# Fitting an antibody around the tail of ThiS

A phenylalanine stands out on the target, just ahead of a short C-terminal tail of methionine, alanine and two glycines. The target is the bacterial sulfur carrier protein ThiS, and the binder is an antibody Fv. Every structure and every statement about binding here comes from computation, not experiment.

Target: MEIRLNGKVREVADGTTVRRLLDELGLHPLRVAVQRNLDIIKRDRYEAVVLQPGDTIEILTFMAGG

Starting antibody: VH: QVQLVESGGGVVQPGRSLRLSCASSGFTGDSYVMHWVRQPPGKGLEWVAFIWFIGDEKYYSDSVKGRFTISRDNSKNTVYLQMNSLRAEDTALYYCARNDLTKDPDLDGVYWGQGTLVTVSS VL: EIVLTQSPSSLSASVQDRVTITCRASQVIKNWLAWFQQKPGKAPKLLIYAANKLQSGVPSRFRGSGSGTDFTLTISSLQPEDFATYYCQQHYSEPFTFGGGTKVDIK

Predicted starting complex, target first:
């Protein structure tokens, strides 16, 4: 199925969760903010939220130390 | 450009409290995380605490857990460290450090303050 | 908590030497490892993030490598301004621990 991730089309498997998407992207789930269709997804919901065809996903992250 | 200024350090007796502040200046959004990192005189860096950009998640090192509380006021672009039950081993220069969240981590903003000195002695 | 063990704790080297500093994590941290430089009286300065990515404004003689548990900071040609203490820090899991530091002295 297709989603729009940070403004670009991406193919993901049917049934992909937000958590699985983060793992596929190599992103740390505790180092991101995820917005799905303009709603912030809380981190405790990453494994529960299943992506749908046509979802718009925005992911912000930090990787620098501090 | 973002600048960080720590304040609130001083000399206190063991068992007393201090509150440190870290104020961000320059044009700043809300999408940043903040750390407190300390360095005892002549020693290495020790991470102390972290607060997420909406303030809903806070984490502490084991050495300060239960005694220190991190908080933020986004309307003032300020993060605080409430330090209770201070001990001699809490003596250090306390830095705040900021990470901005971005869609491209190669564009991350990383900022450190100059530090504020906390001395705990009897 | 994840322990980072840096080696060596100190070293002396000549200008233009190749310097290698290691950081070993007590468990897998993938690429969530940063390197900092600190000069006396100054705040730490980020050199490398995500194990091998050079921070903007940092000279290309600095290189980070490794993943998992074993990480290396290399200075390919040591300069007089590289006299400092170097720290690794993991950003994988709270607490975000630092290594013990490596002091680099110029001979």
């Amino acid at each position: 199925m297709e989603i729009r991730l940070n403004g670009k089309v991406r193919e993901v498997a049917d049934g992909t969760t937000v958590r699985r998407l983060l793992d596929e992207l190599g992103l740390h789930p505790l180092r991101v903010a995820v917005q799905r269709n303009l709603d912030i997804i809380k981190r405790d919901r990453y494994e529960a939220v299943v992506l749908q065809p046509g979802d718009t996903i925005e992911i912000l992250t930090f990787m620098a130390g501090g | 450009q973002v600048q960080l200024v720590e304040s609130g350090g001083g000399v206190v007796q063991p068992g007393r409290s201090l509150r440190l502040s870290c104020a961000s200046s320059g044009f700043t959004g809300d999408s940043y995380v903040m750390h407190w990192v300390r360095q005892p005189p002549g020693k290495g860096l020790e991470w102390v605490a972290f607060i997420w950009f909406i303030g809903d998640e806070k984490y502490y090192s084991d050495s300060v857990k239960g005694r220190f509380t991190i908080s933020r006021d986004n309307s003032k672009n300020t993060v605080y460290l409430q330090m209770n039950s201070l001990r001699a081993e809490d003596t250090a220069l306390y830095y705040c450090a900021r990470n901005d969240l971005t869609k491209d981590p190669d564009l991350d903003g990383v900022y450190w303050g100059q530090g504020t000195l906390v001395t705990v002695s009897s | 908590e994840i322990v980072l063990t840096q080696s060596p704790s100190s070293l002396s080297a000549s200008v233009q030497d190749r310097v290698t500093i290691t950081c070993r994590a007590s468990q897998v941290i993938k690429n969530w490892l940063a390197w900092f430089q600190q000069k006396p009286g100054k705040a730490p300065k980020l050199l490398i993030y995500a194990a091998n990515k050079l921070q903007s404004g940092v000279p290309s003689r600095f290189r980070g490598s490794g993943s998992g548990t074993d990480f290396t900071l290399t200075i390919s040609s040591l300069q007089p301004e590289d006299f400092a203490t170097y720290y690794c820090q993991q950003h994988y899991s709270e607490p975000f621990t630092f290594g013990g530091g490596t002091k680099v002295d110029i001979k």

Numbering is sequential along each chain. Antibody residues are marked heavy or light, and unmarked residues belong to the target. Each step edits the working design, the best so far, and is compared with it.

## Around Phe62 and the tail

Step 1 is heavy W52R + N99T, which is predicted to bind more loosely than the working design. Heavy Trp52 lies against Arg31, Val32, Arg43 and Phe62, while heavy Asn99 touches Phe62 and hydrogen-bonds to the backbone of Ala64 and Gly65. The variant cannot be placed reliably, so its contacts are unknown. An arginine near two target arginines may be repelled, and threonine may not reach the tail.

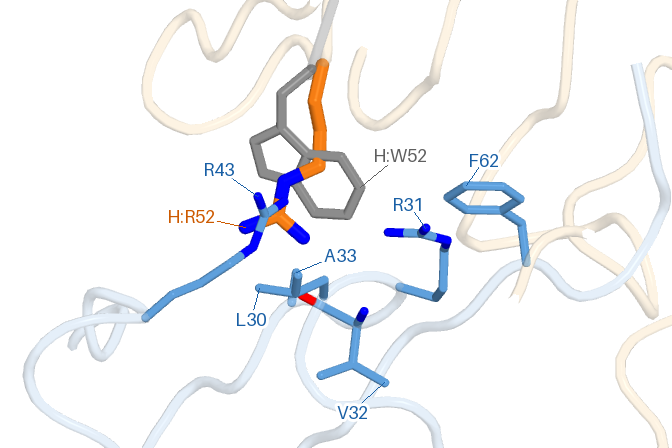
Heavy W52R, laid onto the earlier pose near Arg31, Arg43 and Phe62, with the old side chain gray, the new one orange and target residues blue. These views use one predicted model apiece and draw its polar contacts as dashes; a bond that most other predictions lack is treated as absent in the text.

In step 2, the predicted affinity of heavy L101V + light N31L + H91S comes out behind. Heavy Leu101 spans Leu60, Thr61 and Phe62. Light His91 rests against Gly65 and bonds through its backbone to Arg31, and light Asn31 only grazes Met63. No trustworthy pose emerges, but shortening two contacting side chains could leave gaps.

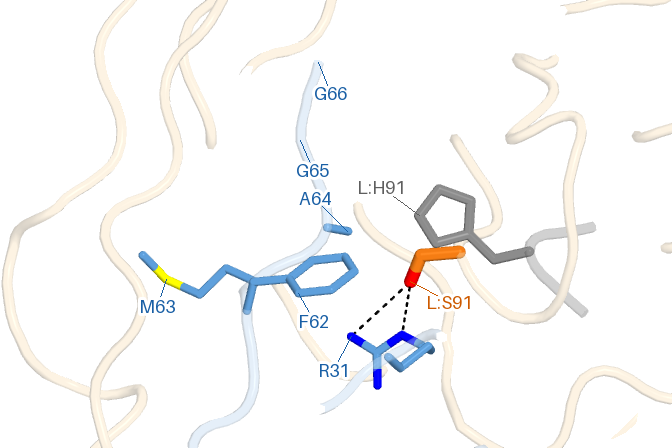
Light H91S beside Arg31 and the stretch from Phe62 to Gly66.

Step 3 evaluates heavy N99D + K103R, and the result is a weaker predicted binder. Its placement is uncertain. Aspartate keeps the shape of heavy Asn99 but cannot donate side-chain hydrogen bonds to backbone carbonyls. Arginine keeps the charge that heavy Lys103 offers Glu58, though its broader tip may fit less well beside Asn6 and Leu60.

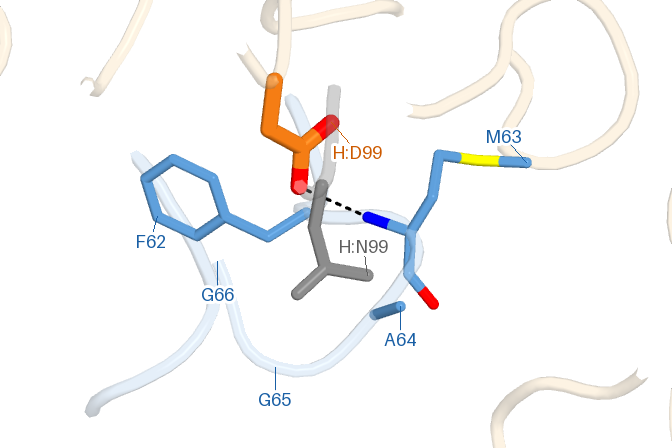
Heavy N99D beside Phe62, Ala64 and Gly65.

For step 4, heavy W52F + T102L + P105F + light H91M, the computed verdict is beneficial, and this becomes the working design. Heavy Phe105 reaches Leu27, Ile59 and Thr61, where proline met Thr61 and Met63. Light Met91 lies along Phe62, Ala64 and Gly65. Heavy Phe52 keeps only Phe62 among the tryptophan's partners, and heavy Leu102 preserves the backbone hydrogen bond to Thr61. Burying more nonpolar surface plausibly helps, though no single edit can take the credit.

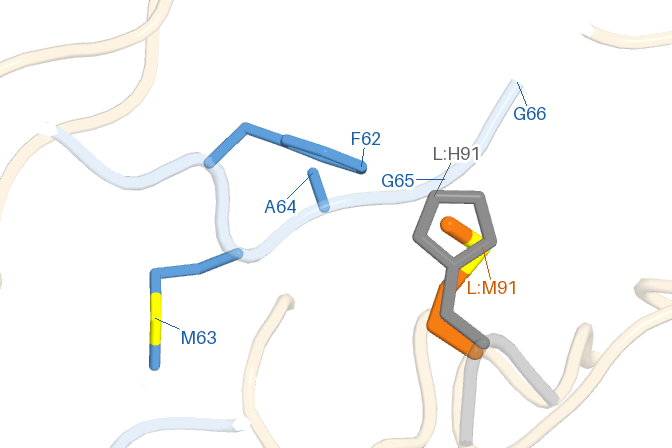
Light H91M alongside Phe62, Ala64 and Gly65.

Step 5 carries heavy F53L + N99E + light M91F + F96E and is predicted to underperform the working design badly. Heavy Phe53 covers Ala33, and light Phe96 leans on Arg31. With no dependable pose, the cause is open. The glutamates bring charge close to the tail, where shedding water may be costly, and a rigid ring may not fit where light Met91 bends.

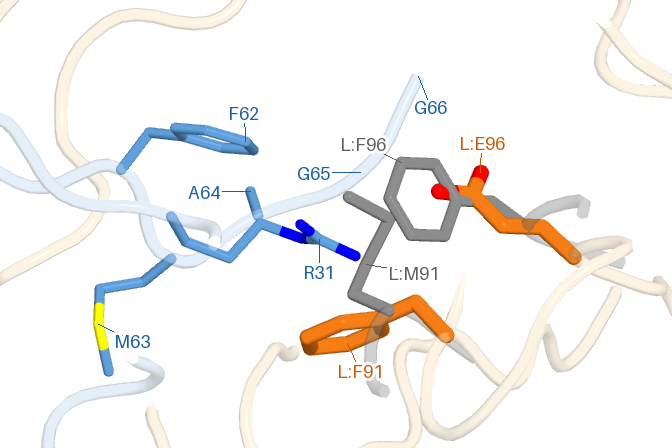
Light M91F + F96E, laid onto the earlier pose near Arg31, Phe62 and Gly65.

## The strand at Leu60 and Thr61

Step 6, heavy S31R + V33T + L102P, is expected to be far looser and yields no reliable pose. Heavy Leu102 pairs backbone to backbone with Thr61. Threonine and leucine both allow this, but proline lacks an amide hydrogen and restricts the backbone, so it may break the pairing. The variant also puts a hydroxyl where heavy Val33 meets Phe62, and a long, charged side chain where heavy Ser31 brushes Leu60.

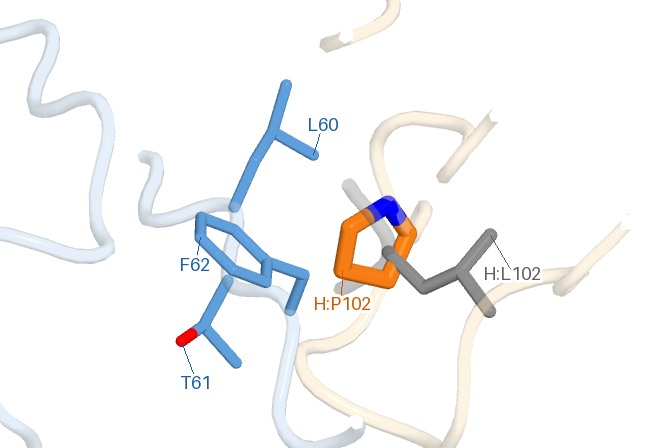
Heavy L102P, laid onto the earlier pose beside Leu60, Thr61 and Phe62.

In step 7, the modelled affinity of heavy F52H + A97T + L101Y + K103M comes out far behind. Methionine cannot keep the salt bridge from heavy Lys103 to Glu58. Heavy Phe52 and heavy Leu101, both against Phe62, turn more polar, and heavy Ala97 grows next to Gly66. Any of these could matter, and the pose is too uncertain to say which.

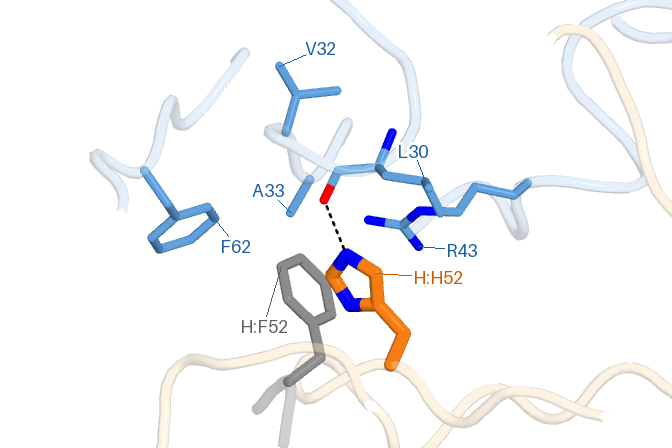
Heavy F52H near Val32, Arg43 and Phe62.

Step 8 evaluates heavy S31D + D100E + G109K, a tighter predicted binder that becomes the working design. Heavy Asp31 now sits against Leu60. Heavy Glu100 only skims Thr61 and Phe62, as the aspartate did, and heavy Lys109 finds no lasting partner. Elsewhere, heavy His35 gains Gly65, while heavy Asn99 loses its hydrogen bond to that residue. These small, mixed shifts do not explain the gain.

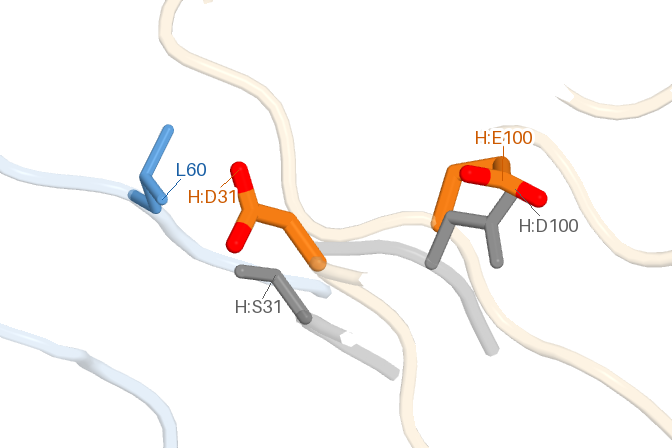
Heavy D100E + S31D, shown with Leu60.

## From Ala64 to the Leu27 patch

For step 9, heavy E100H + D108W, the computed verdict is strongly detrimental. Heavy Glu100 has little target contact to lose, but heavy Asp108 hydrogen-bonds to the backbone of Met63 and Ala64. A carboxylate suits exposed backbone amides, whereas tryptophan cannot accept those bonds in the same way and needs much more room. That is a likely cause, although the variant has no credible pose to confirm it.

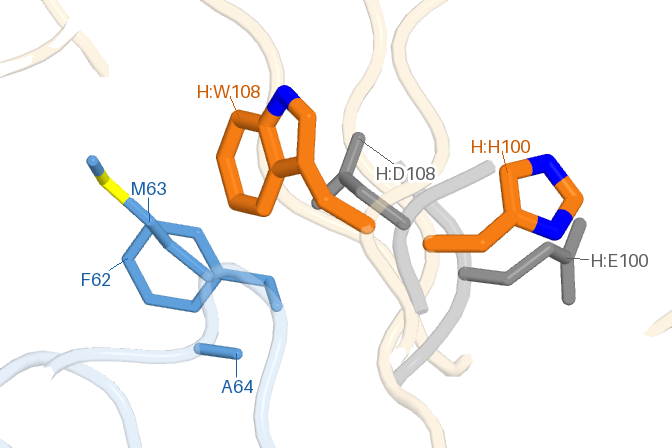
Heavy D108W + E100H near Phe62, Met63 and Ala64.

Step 10 carries heavy D31T + L101K + F105Y + light A34P and is expected to fall far short of the working design. Its pose is unresolved. Lysine brings charge to the largely nonpolar spot that heavy Leu101 fills, and tyrosine adds a hydroxyl where heavy Phe105 now meets Leu25, Leu27, Ile59 and Thr61. Heavy Asp31 is replaced beside Leu60, and proline may distort the strand where light Ala34 skirts Ala64.

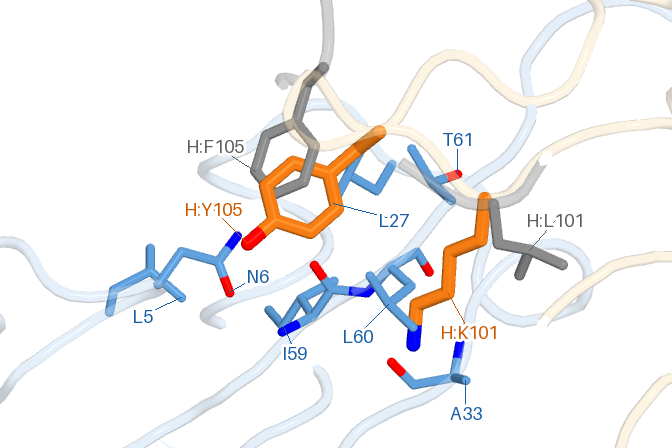
Heavy F105Y + L101K, laid onto the earlier pose near Leu27, Ile59, Leu60 and Thr61.

Step 11, heavy F52L + F105I + L107M + light Y92K, is modelled as much looser. Heavy Ile105 keeps Leu27 and Thr61 but misses Leu25 and Ile59. Heavy Leu52 loses Phe62 and hardly reaches Val32. Light Lys92 retains a backbone hydrogen bond to His28 but loses the one to Arg31, as does light Met91. Heavy Met107 stays marginal to Met63. The pattern suggests that being hydrophobic is not enough at heavy 52 and 105, where a ring's reach also seems to count.

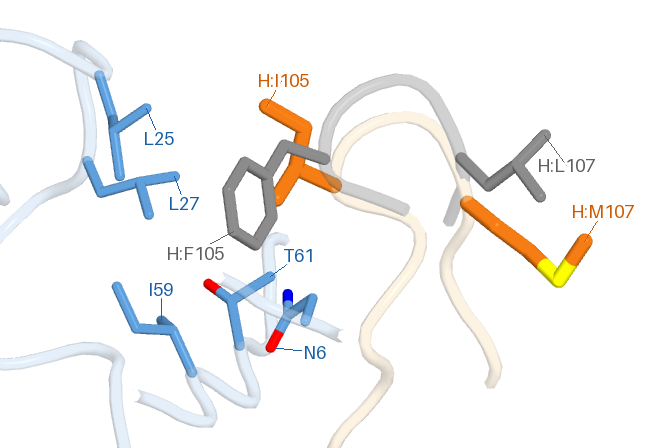
Heavy F105I + L107M, shown with Leu25, Leu27, Ile59 and Thr61.

In step 12, the predicted affinity of heavy N99I + K103S + light M91S comes out far behind, with no convincing placement. Isoleucine has no polar side chain to bond with Ala64. Serine at heavy 103 gives up the charge facing Glu58, and serine at light 91 is probably too short to line Phe62, Ala64 and Gly65.

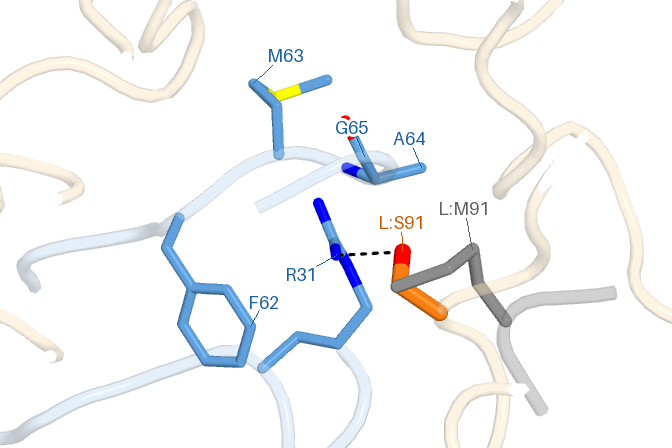
Light M91S beside Phe62, Ala64 and Gly65.

Step 13 evaluates heavy D31S + F52V + D108G + light Y92N, a much weaker predicted binder whose pose is also in doubt. Valine removes the ring facing Val32 and Phe62, and glycine removes the carboxylate beside the tail. Heavy 31 returns to the serine that scarcely reached Leu60. Light Tyr92 bonds to His28 and Arg31 through its backbone, so the effect of replacing its side chain is harder to judge.

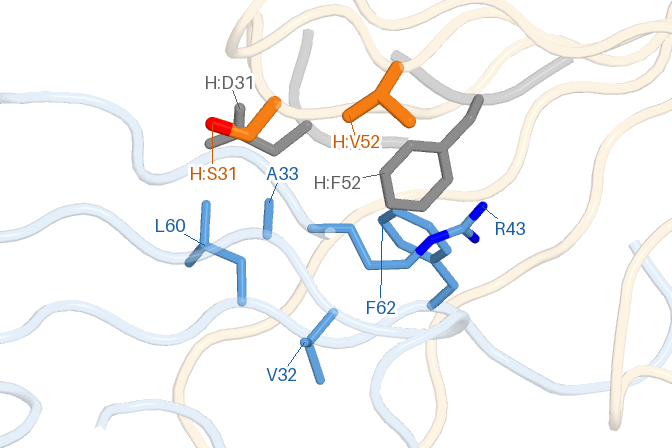
Heavy F52V + D31S, shown with Val32, Leu60 and Phe62.

## The rim by Arg31 and Ala33

For step 14, heavy L107I + light P95S, the computed verdict is strongly beneficial, and the variant becomes the working design. Neither residue does much directly: heavy Ile107 grazes Met63 as leucine did, and light Ser95 just approaches Arg31. Nearby, however, light Ser93 gains a backbone hydrogen bond to Arg31, light Met91 gains one to His28, and light Trp32 reaches Leu27. Heavy Phe52 loses Val32. Removing the proline may let the light CDR3 loop settle against the target, though the two edits are not tested apart.

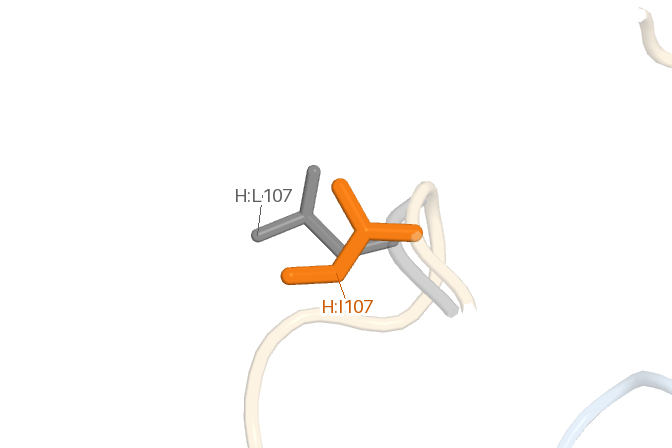
Heavy L107I, with no target residue close enough to be drawn.

Step 15 carries heavy F53V + light K30N and is predicted to roughly match the working design, which stays unchanged. Heavy Val53 nearly lets go of Ala33, and light 30 has no stable target contact as either residue. The ring's contact with Ala33 therefore seems to contribute little.

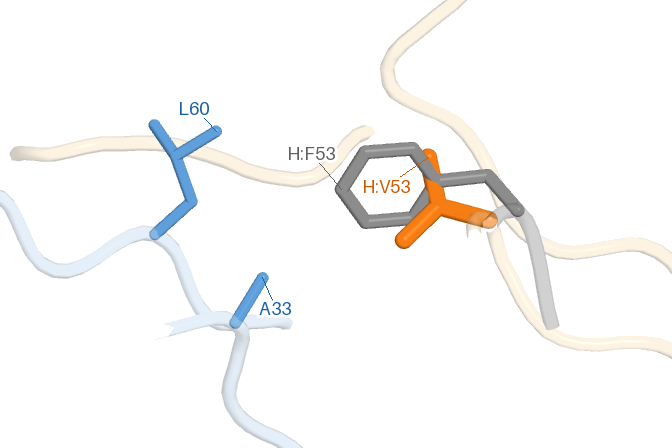
Heavy F53V near Ala33 and Leu60.

Step 16, light S95E + F96K, is predicted to be looser. Light Glu95 remains at the edge of Arg31 without forming a salt bridge. Light Lys96 keeps contact with Arg31 and hydrogen-bonds to the backbone of Ala64 and Gly66, but gives up the ring's contacts with Phe62 and Gly65. Heavy Asn99 also loses its bond to Ala64. The new bonds may not repay the cost of placing a positive charge in a sheltered spot beside an arginine.

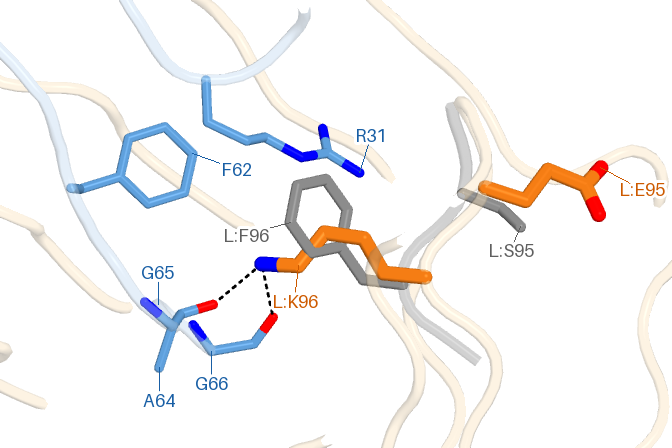
Light F96K + S95E near Arg31, Phe62, Ala64 and Gly66.

## What the ThiS surface asks for

The best design comes from step 14 and is predicted to bind far better than the start, with a confidently modelled interface. It carries heavy S31D + W52F + D100E + T102L + P105F + L107I + G109K and light H91M + P95S.

Final antibody: VH: QVQLVESGGGVVQPGRSLRLSCASSGFTGDDYVMHWVRQPPGKGLEWVAFIFFIGDEKYYSDSVKGRFTISRDNSKNTVYLQMNSLRAEDTALYYCARNELLKDFDIDKVYWGQGTLVTVSS VL: EIVLTQSPSSLSASVQDRVTITCRASQVIKNWLAWFQQKPGKAPKLLIYAANKLQSGVPSRFRGSGSGTDFTLTISSLQPEDFATYYCQQMYSESFTFGGGTKVDIK

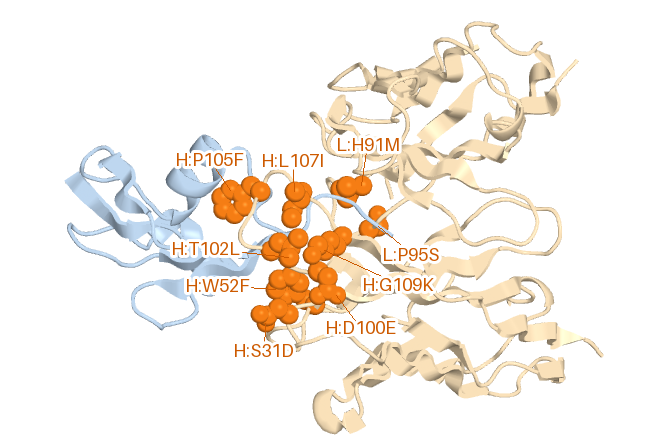
The whole final complex, with the target pale blue, the antibody pale orange and side chains that differ from the start as orange spheres.

Since the edits come in groups, advice on single positions is inference. The predictions favor a nonpolar wall around Phe62, built from heavy Val33, Phe50 and Leu101 and light Phe96. They favor phenylalanine at heavy 105 for the patch of Leu25, Leu27 and Ile59, phenylalanine at heavy 52 near Ala33 and Arg43, and a flexible methionine at light 91 along the tail.

The tail itself offers mostly backbone, and its favored partners are compact polar residues: heavy His35, Asn99 and Asp108 and light Gln89. Every variant that replaces heavy Asn99, Leu101, Lys103 or Asp108 is predicted to bind less well. Charges suit places with a partner, as with heavy Lys103 at Glu58 and heavy Glu57 at Arg43. Backbone bonds matter too, from heavy 102 to Thr61 and from light 91 to 93 to His28 and Arg31, in a loop where the best design has serine at light 95.

The predictions discourage proline at heavy 102, charge at heavy 101 or light 96, side chains smaller than phenylalanine at heavy 52 and 105, and added bulk against the tail. Heavy 53 and light 30 appear more forgiving.